# Nanobody mutants against a bacterial intein-domain protein

The target is a bacterial intein C-terminal splicing domain-containing protein, possibly a single domain of it: MDYYQIPSLSSVYLEDSYVLAIHEHDDRLVFDLDVVLTENHPFYNQPKEGEQYCYKRALLRFSGVSYIEWVHRRFVKFTDAAGESDYGNIDVFSKEGDCCALAGDWGEVKVKCSTIELTFVDYD

The starting binder is a 115-residue nanobody (VHH): QVQLQESGGGLVQPGGSLRLSCAASGSTSSIRRYGWYRQPPGKQREWVATITVYDITYYADSVKGRFAISRDNAKNTVYLQMNDLKPEDTAVYYCNAHERKRASWGQGTQVTVSS

Backbone model:
Amino acid sequence: MDYYQIPSLSSVYLEDSYVLAIHEHDDRLVFDLDVVLTENHPFYNQPKEGEQYCYKRALLRFSGVSYIEWVHRRFVKFTDAAGESDYGNIDVFSKEGDCCALAGDWGEVKVKCSTIELTFVDYD
Amino acid sequence: QVQLQESGGGLVQPGGSLRLSCAASGSTSSIRRYGWYRQPPGKQREWVATITVYDITYYADSVKGRFAISRDNAKNTVYLQMNDLKPEDTAVYYCNAHERKRASWGQGTQVTVSS
């Protein structure tokens, strides 16, 4: 199952989205993202000058988590010339049943969960 | 600022091979990933391949097993080795580089696969 078939992810592009942080809790796994929005997304704006995409801050939340397996981890920050940091992109997201596999420069994780949601962070 | 220059395009018969090059210059130390894209005649630009700073590679399904992306850090150059070329591979091929959100694009190089 491709991630864009999940309703909250149907108008985003995770492969070029940036992971700002990964938080593990007892029953949740949360990716803090600069997420790429496609033109059909309600929050879409024209990309800023010099940027390829429209980026918005969002939390990708896996809830009701019964299982987390890190195949490997590499939490080394990339820092750009403006001092902004991230751990890279979500290059792989696959889902079969309750089981998700995600991978990128930060590692590879398998998670079994009941709910997947994307929640946008408002900015003034 | 990163500047990109493609080369290696041309006319080739079906089943043939070509190697594209993309030379990067300027502030290359901040580059996170390089990509190849292509624009077939009358169609929108489409993604072909990506290579990350850790040399992890990704490919579009249409080219998987036939194309190989690689890079030479000493020369700041990215390559696209294209094997078993088909007429549907005919396109202008573009190199790009990402410095996080900022994208730089080359001018493109024409690849024509014809019998």
């Amino acid at each position: 199952m491709d991630y864009y078939q999940i309703p909250s992810l149907s108008s985003v592009y995770l492969e070029d989205s940036y992971v700002l942080a990964i938080h593990e809790h007892d029953d949740r796994l949360v990716f803090d993202l600069d997420v790429v929005l496609t033109e059909n997304h309600p929050f879409y704006n024209q990309p800023k000058e010099g940027e390829q995409y429209c980026y918005k801050r969002a939390l990708l939340r896996f809830s009701g988590v019964s299982y987390i397996e890190w195949v490997h981890r590499r939490f080394v920050k990339f820092t750009d010339a403006a001092g902004e940091s991230d751990y890279g992109n979500i290059d792989v997201f696959s889902k079969e049943g309750d089981c998700c596999a995600l991978a990128g420069d930060w590692g590879e994780v398998k998670v079994k969960c009941s709910t997947i949601e994307l929640t946008f962070v408002d900015y003034d | 600022q990163v500047q990109l220059q493609e080369s290696g395009g041309g006319l080739v018969q079906p089943g043939g091979s070509l190697r594209l090059s993309c030379a990067a210059s300027g502030s290359t130390s901040s580059i996170r990933r390089y990509g190849w894209y292509r624009q077939p005649p009358g169609k929108q630009r489409e993604w072909v391949a990506t290579i990350t700073v850790y040399d992890i590679t990704y490919y579009a399904d249409s080219v998987k097993g036939r194309f190989a992306i690689s890079r030479d850090n000493a020369k700041n150059t990215v390559y696209l080795q294209m094997n078993d070329l088909k007429p549907e591979d005919t396109a202008v091929y573009y190199c790009n580089a990402h410095e996080r959100k900022r994208a730089s694009w080359g001018q493109g190089t024409q690849v024509t696969v014809s019998s």

The site is largely acidic, with aromatic residues among the charges. Binder CDR1 carries R32 and R33, which reach target D86, D91 and D105. CDR2 lies against target R74, F78, D91 and D105, while CDR3 meets target Y18, D34 and the loop around Q52.

All structures and changes in binding described here are computed by a model that assesses predicted interfaces, and none is measured. Residues are numbered sequentially along each chain, without an antibody numbering scheme. Every mutation is in the binder, and each mutant is compared with the template, the best design up to that point.

## The basic residues of CDR1 and CDR3

K101T comes out behind the starting design in the prediction. In the template, this CDR3 lysine lies against target Y18, D34, E51 and Y55, forms a salt bridge with D34, and pairs its backbone with that of Q52. With threonine the model cannot place the nanobody reliably. A short, neutral side chain probably supplies neither the reach nor the charge that this acidic patch rewards.

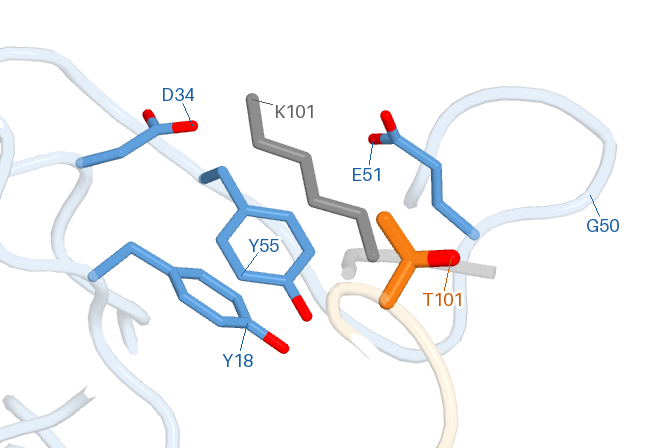
K101T near target Y18, D34, E51 and Y55, with the old side chain in gray, the new one in orange and target residues in blue. Dashes in these pictures mark polar contacts in a single prediction; the text follows the consensus of the predictions, so the two can differ.

R32V is expected to be a weaker binder. The CDR1 arginine rests on target F78 and forms a salt bridge with D86, serving an aromatic and an acidic neighbor at once. Valine cannot make the ionic interaction, which may account for the loss, although the mutant's pose is too uncertain to inspect.

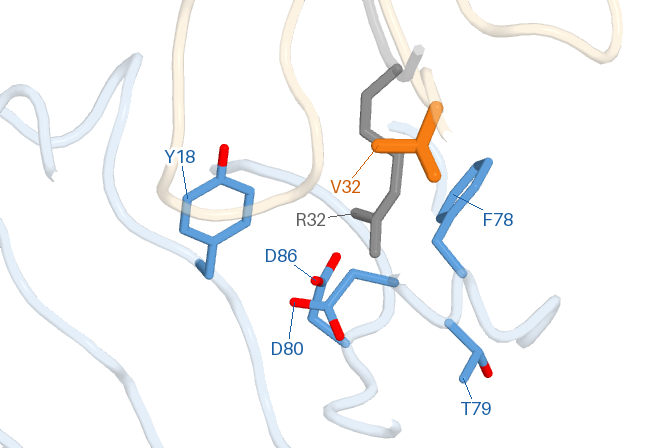
R32V beside target F78, D80 and D86.

With R32Y+K101V, the modelled interface deteriorates. The pair removes the positive charges facing target D86 and D34, and no dependable binding mode emerges. The result agrees with the preceding single mutants but does not show how much each substitution costs.

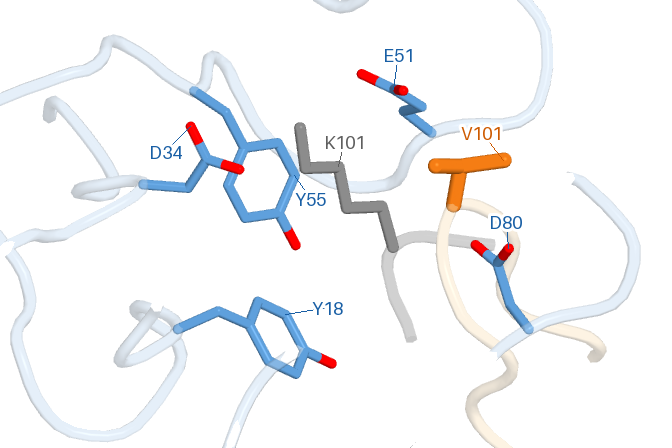
K101V from the double mutant, laid onto the template's pose near target Y18, D34, E51 and Y55.

R32K also falls behind in the prediction. Its docking is unresolved even though the positive charge is kept, so charge alone seems insufficient here. Arginine is longer than lysine and ends in a flat guanidinium group, which may be what lets it lie on target F78 while reaching D86.

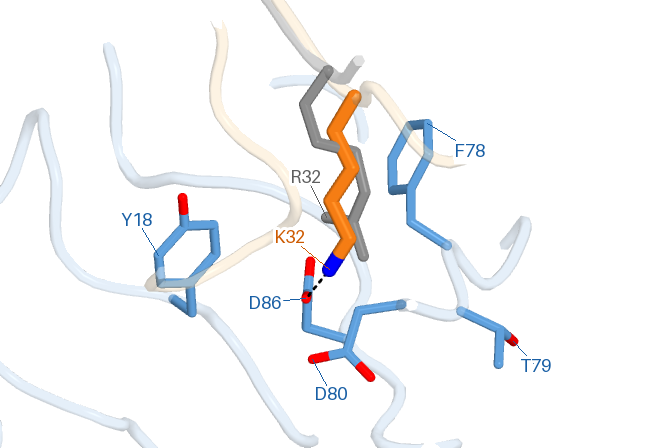
R32K next to target F78, D80 and D86.

R100Y leaves the predicted binding about level. The CDR3 arginine forms salt bridges with target D34, E84 and D86, packs against Y18 and D86, and hydrogen-bonds to Y18 through its backbone. Tyrosine gives up the salt bridges, but it hydrogen-bonds to D34 and lies against Y18, D80, E84 and D86.

Elsewhere, binder T52 gains a hydrogen bond to target D105 and binder E99 a backbone bond to target Y18, while binder Y58 and H98 lose their hydrogen bonds. A large ring with a polar tip can apparently compensate for the charge at this position. The template keeps R100.

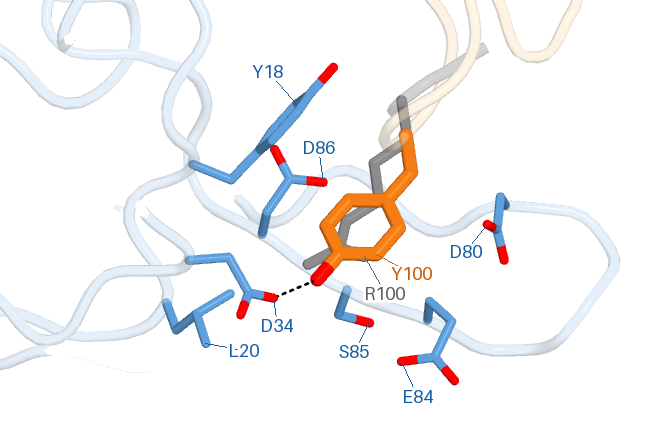
R100Y among target Y18, D34, D80, E84 and D86.

Y54H+R100F is predicted to bind less well, and the model settles on no trustworthy arrangement of the complex. In the template, Y54 of CDR2 lies against target R74, F78 and D105, a surface that the smaller histidine may cover less fully. Phenylalanine at 100 has neither arginine's charge nor the hydroxyl that tyrosine could offer target D34. Either mutation, or both, could be responsible.

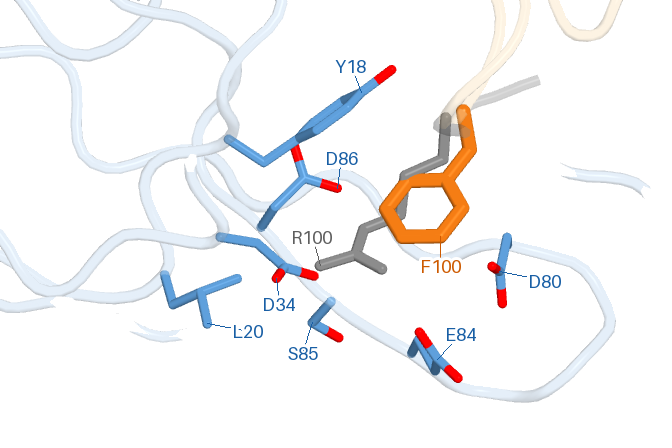
R100F from the double mutant, with target Y18, D34, E84 and D86.

For K101H, the modelled interface again deteriorates, leaving the nanobody's position in doubt. Histidine is shorter than lysine and mostly uncharged at neutral pH, so it is a poor substitute in the salt bridge with target D34. Like the threonine and valine results, this suggests that the position needs a long, positively charged side chain.

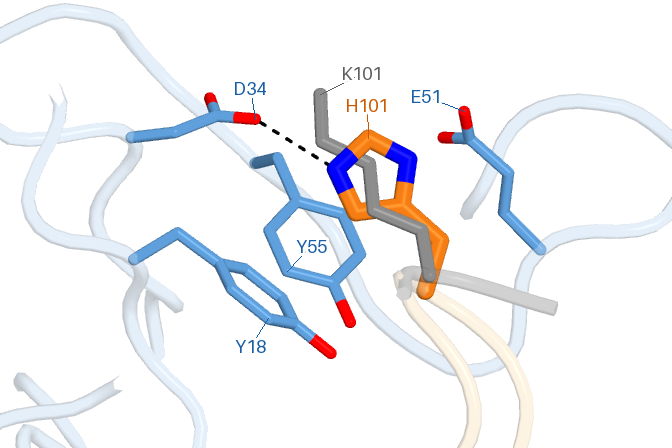
K101H facing target Y18, D34, E51 and Y55.

## CDR2 and the far end of CDR3

V53A comes out ahead in the prediction and becomes the template. Both valine and alanine at this CDR2 position touch target F78. In the mutant, the adjacent binder T52 gains a hydrogen bond to target D105, while binder Y58 loses its bond to D91. The same exchange occurs in R100Y without benefit, so the contacts do not fully explain the gain. Removing a β-branched side chain may let the loop sit more comfortably.

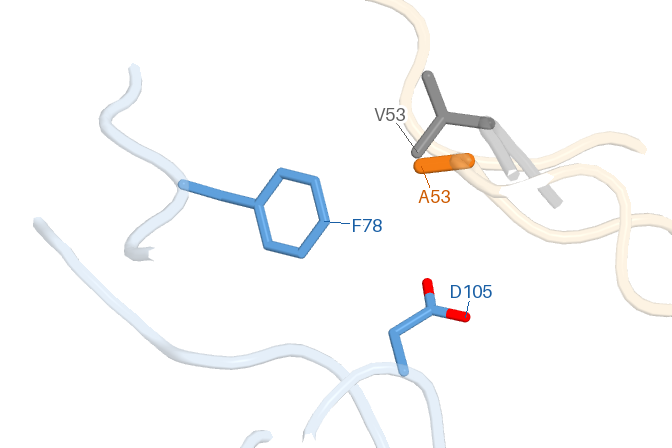
V53A near target F78 and D105.

Adding A103Y improves the modelled interface by a large margin, and the mutation is carried forward. The CDR3 alanine touches target Q52 and makes a backbone hydrogen bond with G50. Tyrosine instead spreads across target D16, Q52 and Y53 and hydrogen-bonds to D16.

Nearby, binder H98 loses its contact with Q52, and the backbone bond to target Y18 passes from binder R100 to K101. The likeliest source of the gain is that the ring covers surface a methyl group cannot reach.

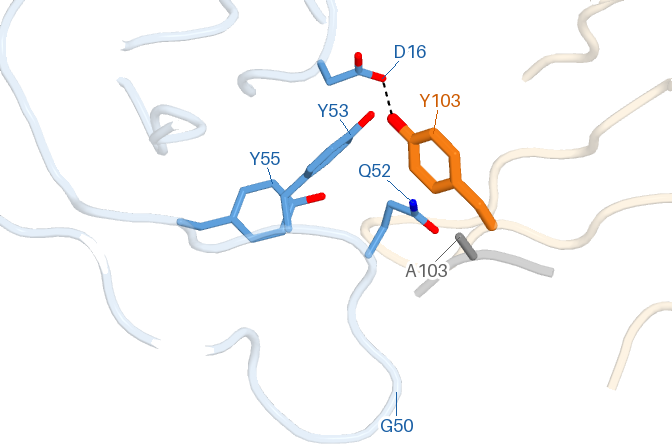
A103Y with target D16, G50, Q52 and Y53.

I56T+E99L is expected to be a stronger binder, and both mutations join the template. I56 in CDR2 only grazes target G104 and D105, as E99 in CDR3 does Y18, and neither replacement makes a lasting contact. Binder R100, however, recovers its backbone bond to target Y18, taking over from K101, and its salt bridge with D34. K101 now packs against D34, while binder T52 loses its bond to target D105.

The benefit therefore appears indirect. Removing a negative charge beside R100 and K101 could help CDR3 approach an acidic surface, but neither mutation is tested alone.

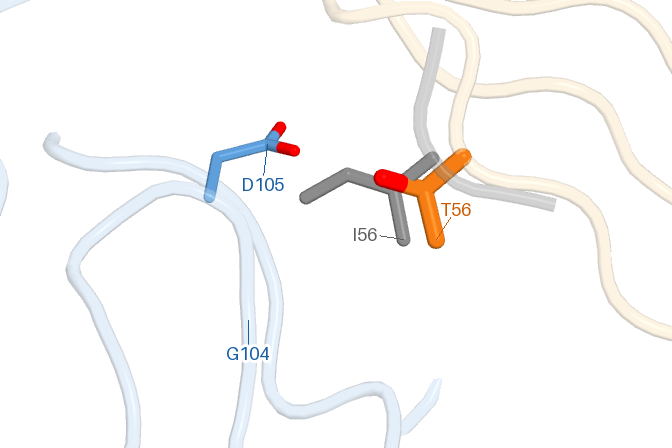
I56T from the double mutant, near target G104 and D105.

H98T+Y103A comes out behind in the prediction. Position 98 is peripheral with either residue, histidine brushing target D16 and threonine brushing Y18. Alanine at 103 loses the hydrogen bond to D16 and the packing on target Y53, and keeps only a faint contact with Q52. Binder K101 also stops packing against Y18, and binder framework residue W105 loses a hydrogen bond to Q52. Given the A103Y result, the missing ring is the likely cause, though H98T may contribute.

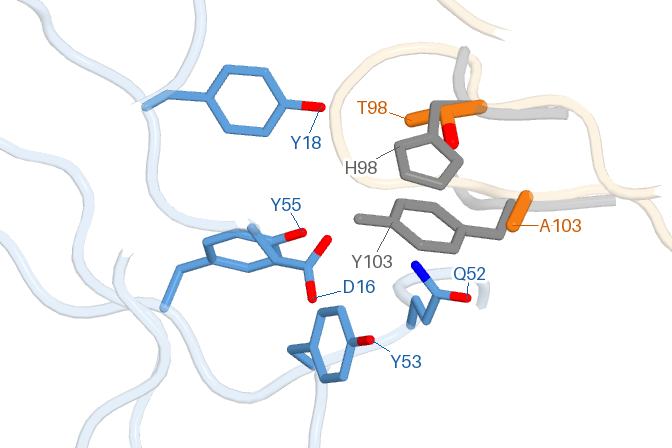
Y103A and H98T with target D16, Y18, Q52 and Y53.

## The aromatic contacts and their neighbors

With Y54D, the modelled interface deteriorates sharply. The tyrosine's packing against target R74, F78 and D105 disappears, and the new carboxylate sits close to the like charge of D105. Binder A53 also loses contact with F78, and the backbone bond to target Y18 shifts from binder R100 to K101. Lost aromatic surface and electrostatic repulsion probably act together, and the nearby target R74 does not rescue the acid.

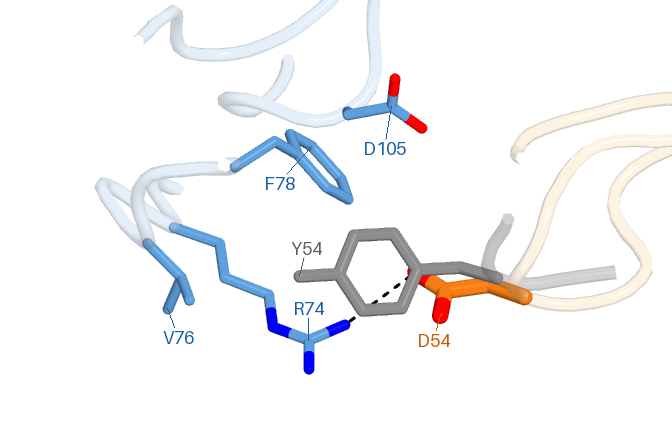
Y54D among target R74, V76, F78 and D105.

Y103F makes little difference to the prediction, and the template retains tyrosine. Phenylalanine preserves the packing against target Q52 and Y53 but cannot hydrogen-bond to D16. Because only the hydroxyl is removed, the comparison suggests that the ring provides most of the benefit at this position.

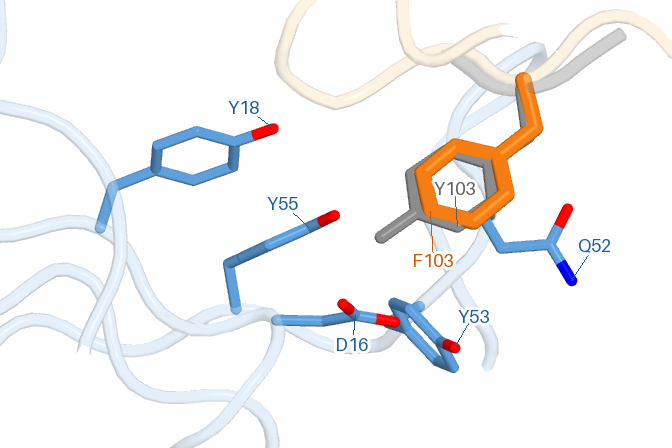
Y103F beside target D16, Q52 and Y53.

Y58R is expected to bind about as well as the template and is not adopted. This CDR2 tyrosine lies against target D91 and V92. Arginine loses the V92 contact but stays against D91, adding a salt bridge and a hydrogen bond to its backbone. The polar gains seem to balance the lost packing, so an added salt bridge need not improve a design, even on an acidic target.

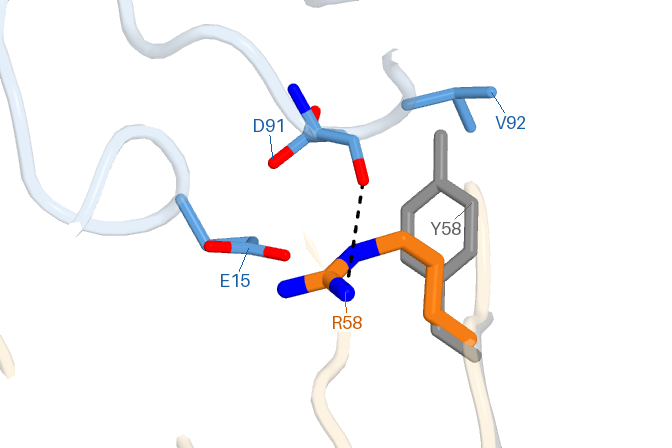
Y58R near target E15, D91 and V92.

The prediction is likewise essentially unchanged for A53R, so alanine stays. Arginine touches target F78 as alanine does and forms no salt bridge, while binder K101 loses its packing against target Y18. Since a long side chain is tolerated, the earlier gain from V53A is unlikely to reflect size alone. Valine's branching close to the backbone remains a possible explanation.

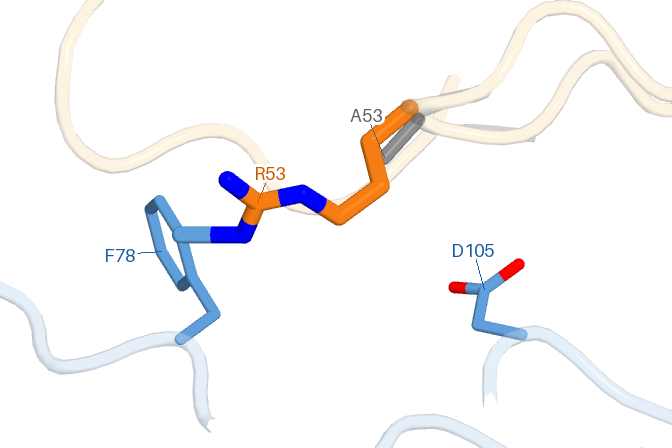
A53R next to target F78 and D105.

Y103K is predicted to be a weaker binder. Lysine forms a salt bridge with target D16, hydrogen-bonds to target Y53 and still touches Q52. It no longer packs against Y53, however, and binder W105 loses its hydrogen bond to Q52. Together with the neutral Y103F result, this implies that a broad aromatic face is worth more here than a polar link to D16.

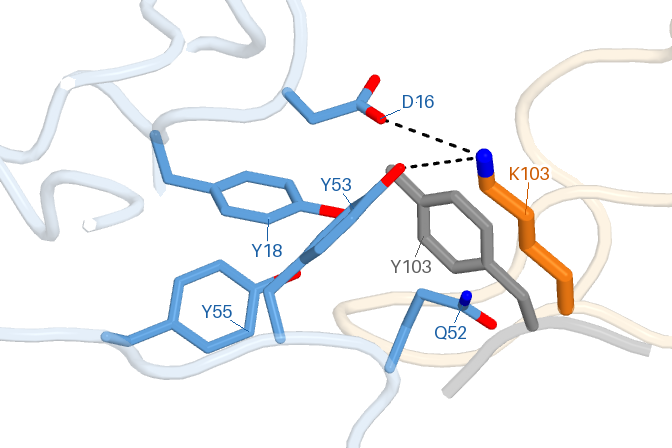
Y103K with target D16, Q52 and Y53.

## The acidic patches around target D86 and D91

R32V+R100W comes out far behind in the prediction. Valine still touches target F78, and tryptophan keeps the backbone bond to Y18 while lying against Y18, D80, E84 and D86. What disappears is ionic pairing, between binder R32 and target D86 and between binder R100 and target D34 and D86. A regained hydrogen bond from binder T52 to target D105 does not make up for it.

Leaving D86 without either arginine is a plausible cause of the large loss. R32V is already unfavorable alone in the starting design, and the share due to tryptophan is unknown.

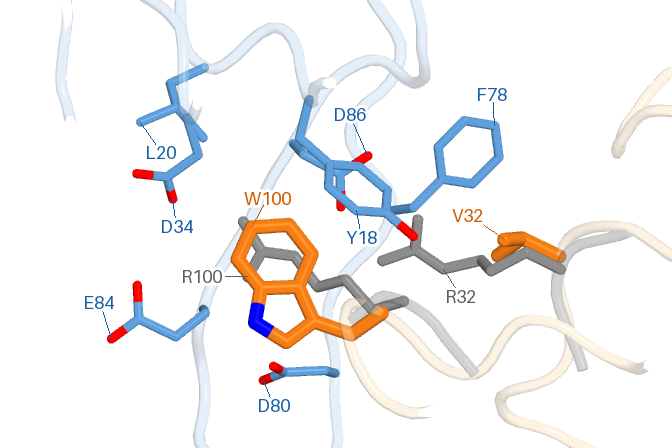
R100W and R32V with target Y18, D34, F78, D80, E84 and D86.

Y58A is expected to be a much weaker binder. Alanine makes no persistent contact where tyrosine covers target D91 and V92. The effect extends to CDR1, where binder R33 loses both its packing and its hydrogen bond with target N89, and to CDR3, where the backbone bond to target Y18 moves from R100 to K101. Since arginine is tolerated at 58, the position seems to need a side chain large enough to reach D91, which may also steady R33.

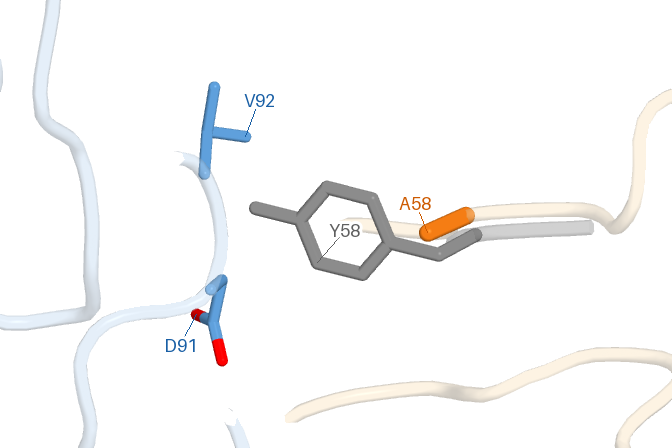
Y58A opposite target D91 and V92.

## The complex as a whole

The best design is V53A+I56T+E99L+A103Y: QVQLQESGGGLVQPGGSLRLSCAASGSTSSIRRYGWYRQPPGKQREWVATITAYDTTYYADSVKGRFAISRDNAKNTVYLQMNDLKPEDTAVYYCNAHLRKRYSWGQGTQVTVSS

It comes out far ahead of the starting nanobody in the prediction, and its interface is modelled with confidence. It keeps the original basic residues of CDR1 and CDR3, while the end of CDR3 engages the target loop more extensively. Binder R102 hydrogen-bonds to the backbone of target E49 and G50, Y103 lies against target Q52 and Y53, and binder W105 hydrogen-bonds to Q52.

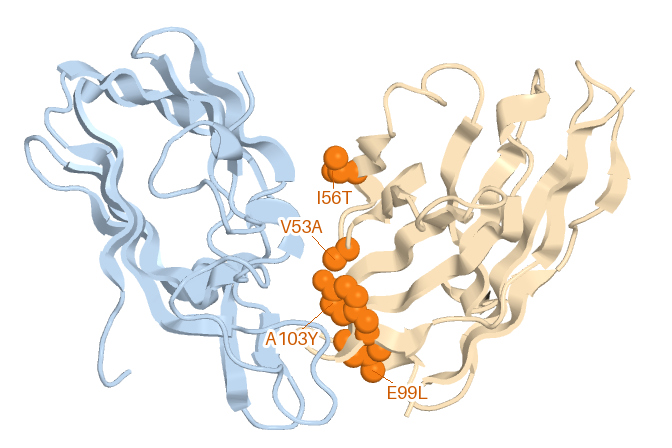
The whole final complex, with the target in pale blue, the binder in pale orange and the side chains that differ from the start as orange spheres.

## What the target wants from a binder

The predictions favor long, basic side chains against the target's acidic residues. These are arginine at binder position 32, spanning target F78 and D86, and lysine at 101, paired with target D34. Position 100 accepts arginine or, in the starting background, tyrosine, both of which offer D34 a polar partner. Binder R33 pairs with target D91 and D105 but is never varied, so its importance is inferred from contacts alone.

They also favor broad side chains around those charges. Position 103 does best with tyrosine or phenylalanine against target Q52 and Y53, position 54 with tyrosine against target R74, F78 and D105, and position 58 with tyrosine or arginine at target D91. At the margins, alanine is preferred to valine at 53, where arginine is also tolerated, and T56 and L99 are favored as a pair.

The changes to avoid, according to the model, are replacing R32 even with lysine, shortening and neutralizing K101, placing an acid at 54 beside target D105, cutting 58 or 103 back to alanine, and trading the ring at 103 for a salt bridge.